An aspartate on a strand of the CRISPR-associated endoribonuclease Cas2 placed a negative charge right beside a greasy isoleucine. Together with nearby helices and loops, the pair formed the site addressed here by a 124-residue nanobody. The Cas2 sequence, possibly a single domain, came from Alphaproteobacteria. Nothing was measured: all structures were predicted, and every effect came from comparing how favorably the computed interfaces were rated.

Target sequence: MALFVISYDLHNQRDYPRIWQRLEELGAAKLLESLWLLDINNSTTEVRDHLKSYIDQDDSLAVIELKQGSMWATVRAMPNGINWLKQHLRS

Starting nanobody: QVQLVESGGGLVQAGGSLRLSCAASGRGFRYYSMGWFRQAPGKEREFVAAIYVNGRTTYYADSVKGRFTISRDNAKNTVYLQMNSLKPEDTAVYYCAAVGLLGDPRDPGLAAYWGQGTQVTVSS

Residues were numbered sequentially along each chain, not by an antibody scheme. In the starting model, the nanobody's CDR1 loop met that aspartate, target D39, through R30 and Y31. In CDR2, Y52, V53, N54 and T57 lay along target E24, E25 and L26. In CDR3, L101 and L102 converged on the isoleucine, target I40. Each step mutated the incumbent, the best design up to that point.

## Step 1: L101A

The CDR3 mutation L101A made the modelled interaction stronger. Like the leucine, the alanine touched target I40 and hydrogen-bonded through its backbone to target R22, while binder N54 gained a contact with target E25. A methyl group was apparently enough here, and shedding bulk may have let the loops settle more comfortably. This variant became the incumbent.

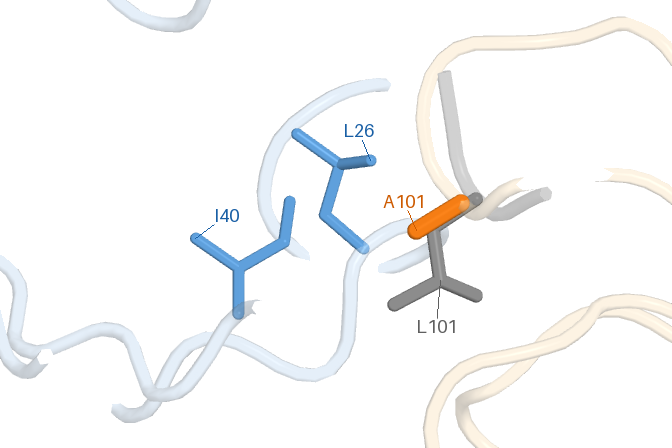
L101A near target L26 and I40, with the old side chain in gray, the new one in orange and target residues in blue. Only one of the repeated predictions is pictured each time, with dashes for its possible hydrogen bonds; the description keeps to bonds found in a majority of the models.

## Step 2: Y31K

With Y31K in CDR1, predicted binding was far weaker. The tyrosine had rested against target M1, D39, I40 and N41 and hydrogen-bonded to D39, whereas the lysine kept only M1. A positive charge might seem a natural partner for an aspartate, but a thin, flexible chain probably could not replace the ring's broad surface. Y31 stayed.

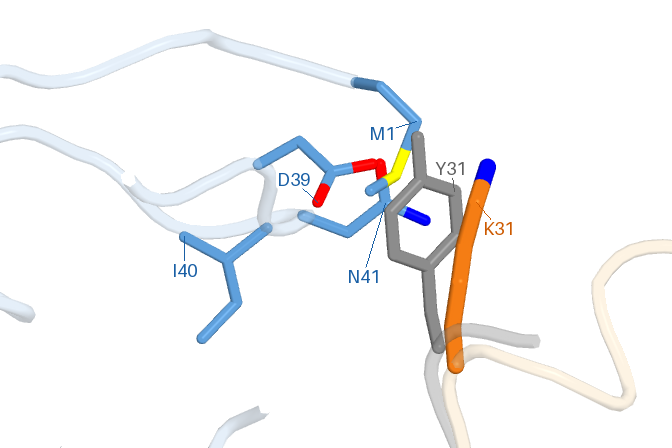
Y31K beside target M1, D39, I40 and N41.

## Step 3: R30Y and V53F

Pairing R30Y in CDR1 with V53F in CDR2 ranked far lower. R30 had formed a salt bridge with target D39, and V53 had leaned on target L26, but the double mutant could not be placed reliably on Cas2. Two new aromatic rings may have crowded the interface, though neither mutation could be blamed individually. Both were discarded.

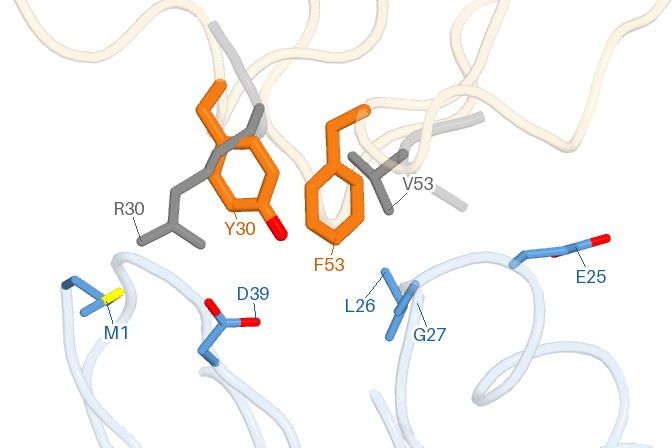
R30Y and V53F with target M1, E25, L26, G27 and D39.

## Step 4: A112D

A112D, in CDR3, left the ranking essentially unchanged. Neither alanine nor aspartate engaged the target consistently, so the added charge presumably had little to attract or repel. The incumbent was kept.

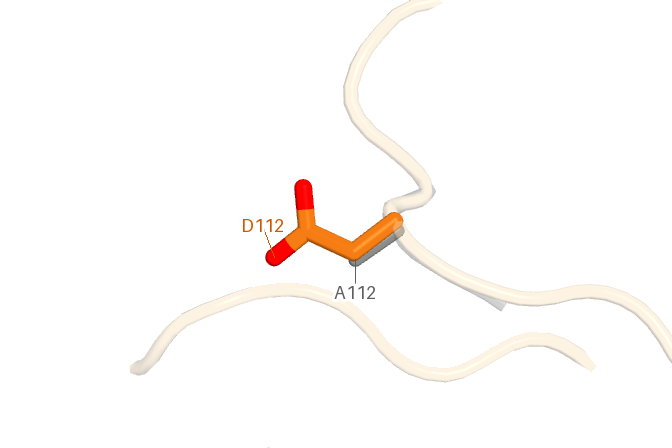
A112D, with no target residue close enough to draw.

## Step 5: A101V

The A101V variant underperformed in silico. Valine preserved the backbone hydrogen bond to target R22 and the contact with I40, and it also reached target L26, but binder N54 lost touch with target E25. Extra hydrophobic contact was therefore no guarantee of improvement. The branched side chain may have been too bulky for this spot, and alanine remained.

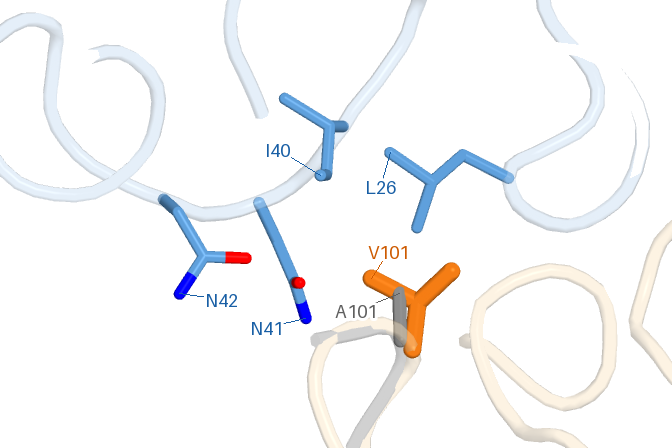
A101V among target L26, I40, N41 and N42.

## Step 6: Y31K and Y52W

Combining Y31K with the CDR2 mutation Y52W weakened the modelled interaction. This time K31 touched target M1 and D39, forming a salt bridge with the aspartate and a hydrogen bond to its backbone, but it still lacked the tyrosine's contacts with I40 and N41. W52 lay against target E25, as Y52 had. The loss was smaller than with Y31K alone, yet even a well-paired lysine did not appear to make up for the ring. Neither mutation was retained.

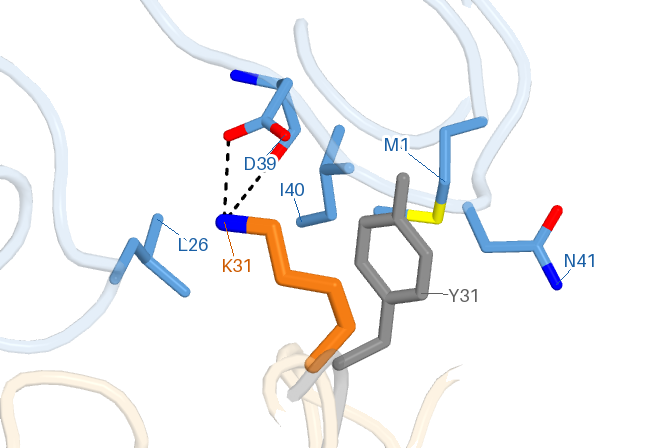
Y31K, from the double mutant, near target M1, L26, D39, I40 and N41.

## Step 7: R30T

After R30T, predicted binding was about the same. The salt bridge to target D39 disappeared, and threonine made no lasting contact in its place. Exposed salt bridges often contribute little because water competes for both charges, which may have been the case here. It also suggested that losing this bridge did not by itself explain step 3. With no gain, R30 stayed.

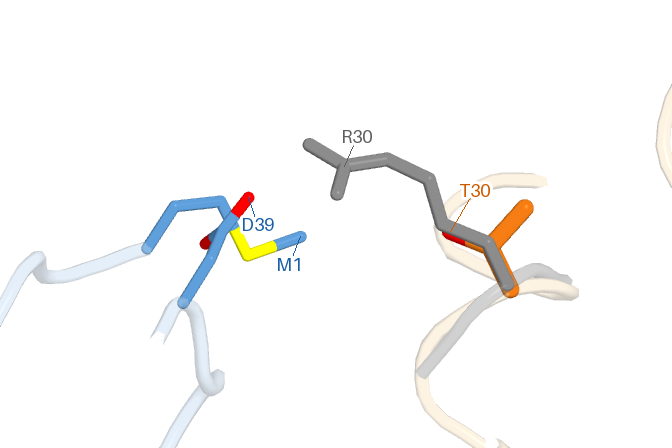
R30T near target M1 and D39.

## Step 8: N54K and Y59L

Two CDR2 mutations, N54K and Y59L, together ranked lower. N54 had hydrogen-bonded to the backbone of target E24 and touched both E24 and E25. The lysine met only target G27, forming no salt bridge with either glutamate. Y59 had merely grazed target Q21 and E25, and leucine made no persistent contact. The lost asparagine interactions seemed the likelier cause, but the mutations were not separated, and both were dropped.

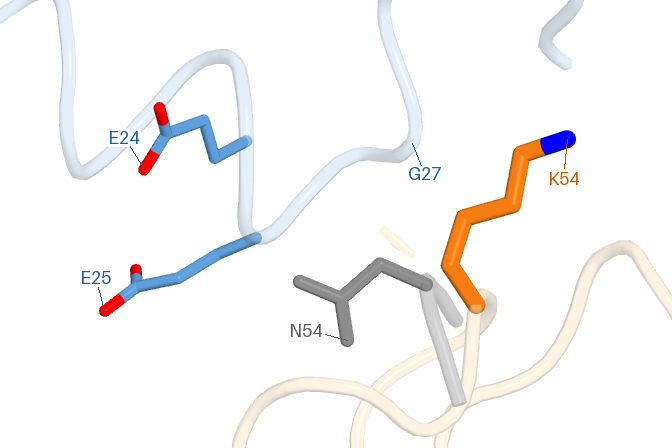
N54K alongside target E24, E25 and G27.

## Step 9: Y52N and A101D

Y52N with A101D underperformed by a wide margin in silico. Y52 had covered target E25 and A101 had sat against target I40, but the new variant had no dependable docked arrangement. Burying a carboxylate beside isoleucine would be costly, as might replacing a ring with a small polar group. Either or both could have been responsible, and the incumbent stood.

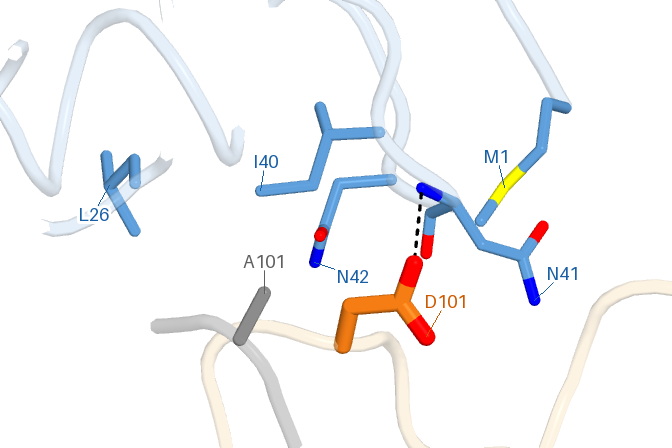
A101D with target M1, L26, I40, N41 and N42.

## Step 10: Y52D

On its own, Y52D made predicted binding much weaker. The tyrosine's contact with target E25 gave way to a complex too uncertain to interpret. Aspartate would remove nonpolar surface and bring a negative charge toward target E24 and E25, a plausible source of repulsion. The mutation was rejected.

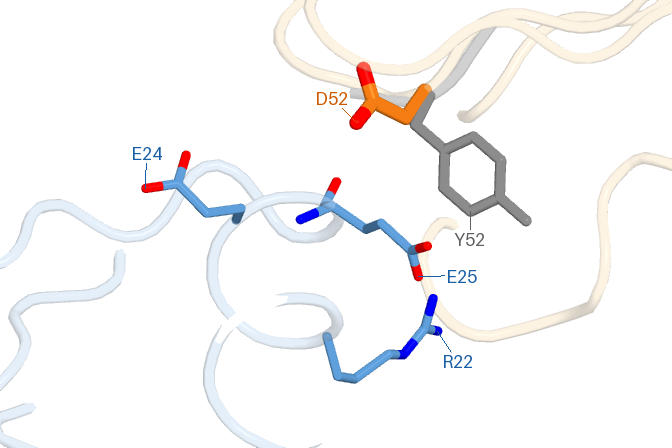
Y52D laid onto the earlier design's pose, near target R22, E24 and E25.

## Step 11: Y32L and L102D

The modelled interaction became far weaker with Y32L in CDR1 and L102D in CDR3. Y32 had no regular partner on Cas2, while L102 had nestled among target L26, I40, N42, E46 and H50, its backbone hydrogen-bonded to R22. The variant's position could not be predicted with confidence. A carboxylate among hydrophobic residues and near a glutamate was the more obvious suspect, although Y32 might have supported its own loop. Neither mutation was kept.

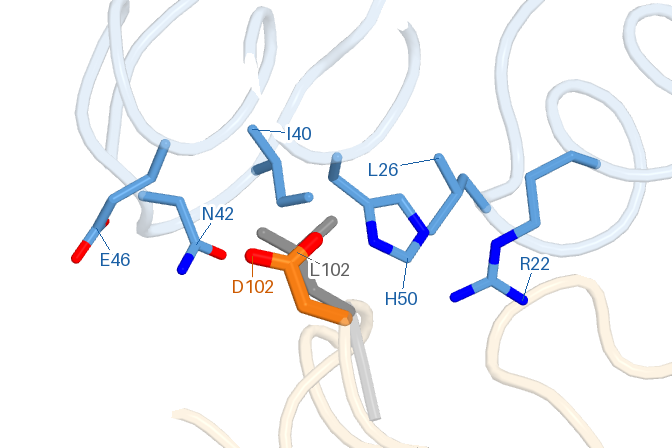
L102D laid onto the earlier design's pose, among target R22, L26, I40, N42, E46 and H50.

## Step 12: S33N and V99I

S33N in CDR1 and V99I in CDR3 jointly outperformed the incumbent in silico. Neither position touched the target consistently before or after, so the contacts did not explain the gain. An effect on loop shape was conceivable, and neither mutation could be credited alone. Both were carried forward in the new incumbent.

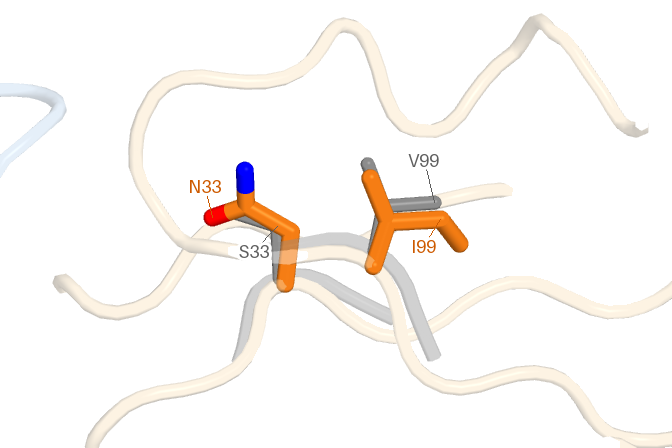
S33N and V99I, with no target residue near enough to show.

## Step 13: G103K

The CDR3 mutation G103K ranked level with the incumbent. Neither residue held a contact with Cas2. Neighboring binder L102 lost its backbone hydrogen bond to target R22 at no evident cost, suggesting that this bond was dispensable. Glycine was retained.

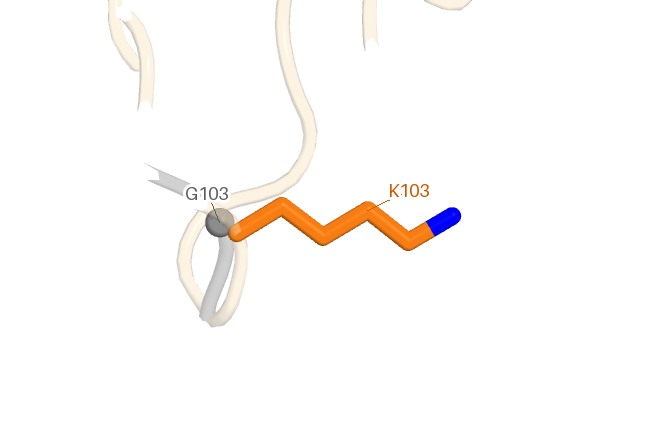
G103K, with no target residue within drawing range.

## Step 14: Y52L

Predicted binding grew stronger with Y52L. Leucine lay against target E25 just as tyrosine had, although binder N54 no longer nestled against E24 and L102 lost its backbone bond to R22. The contacts alone did not account for the improvement. A compact, uncharged side chain may have suited the hydrocarbon stretch of the glutamate, consistent with the poor showing of aspartate. L52 joined the incumbent.

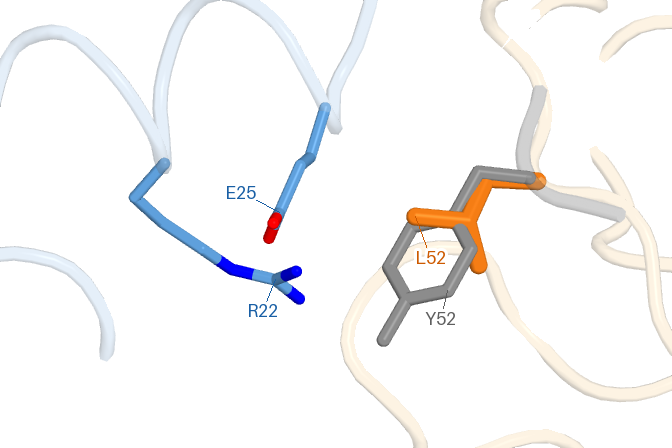
Y52L beside target R22 and E25.

## Step 15: Y59A

Y59A made no appreciable difference to the modelled interaction. The tyrosine had only brushed target E25, and alanine made no sustained contact. The ring thus seemed unimportant, which pointed further toward N54K as the problem in step 8. The incumbent kept Y59.

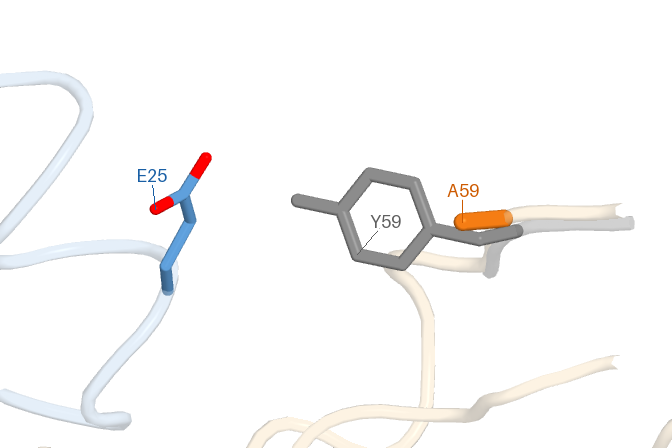
Y59A near target E25.

## Step 16: A101L

Restoring the original leucine with A101L ranked lower. Both residues touched target I40 and made the backbone hydrogen bond to R22, so the contacts did not distinguish them. Still, alanine had now beaten leucine in two backgrounds and valine in one, suggesting limited room. A101 stayed.

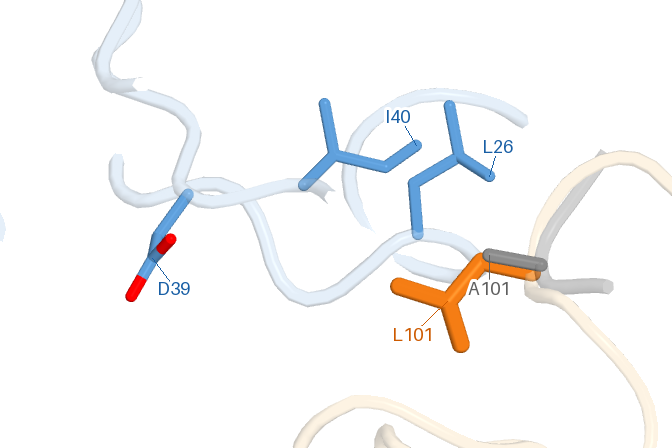
A101L near target L26, D39 and I40.

## The resulting design

The best design was the incumbent from step 14, carrying S33N, Y52L, V99I and L101A. It ranked far higher than the starting nanobody, and its predicted interface was confident. That interface also included a salt bridge between binder R56 and target E24.

Final nanobody: QVQLVESGGGLVQAGGSLRLSCAASGRGFRYYNMGWFRQAPGKEREFVAAILVNGRTTYYADSVKGRFTISRDNAKNTVYLQMNSLKPEDTAVYYCAAIGALGDPRDPGLAAYWGQGTQVTVSS

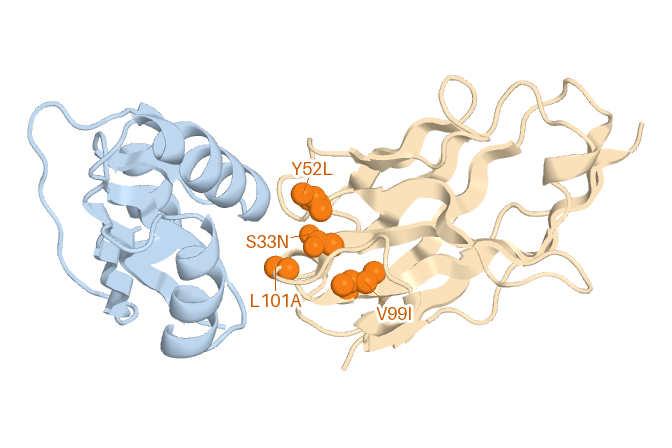
The whole final complex, with the target in pale blue, the binder in pale orange and side chains that differ from the start as orange spheres.

## What this target wanted from a binder

The predictions favored nonpolar coverage around target L26 and I40, with a few well-placed hydrogen bonds. At binder position 31, that meant a tyrosine spanning target M1, D39, I40 and N41. Position 101 did best with a small alanine against I40, its backbone bonded to R22, and position 52 with a leucine against E25. Binder L102, V53 and N54 also seemed worth preserving, the first two for hydrophobic contact and the last for its bond to the E24 backbone, though each was changed only in a pair. N33 and I99 helped as a pair without direct contact, while positions 30, 59, 103 and 112 tolerated the single mutations tried.

The models disfavored lysine at 31, extra bulk at 101 and aspartate at 52. On the weaker evidence of double mutants, they also argued against aspartate at 101 or 102, lysine at 54 and phenylalanine at 53. Despite the acidic residues of this site, added positive charge brought no predicted gain, and close fit appeared to matter more.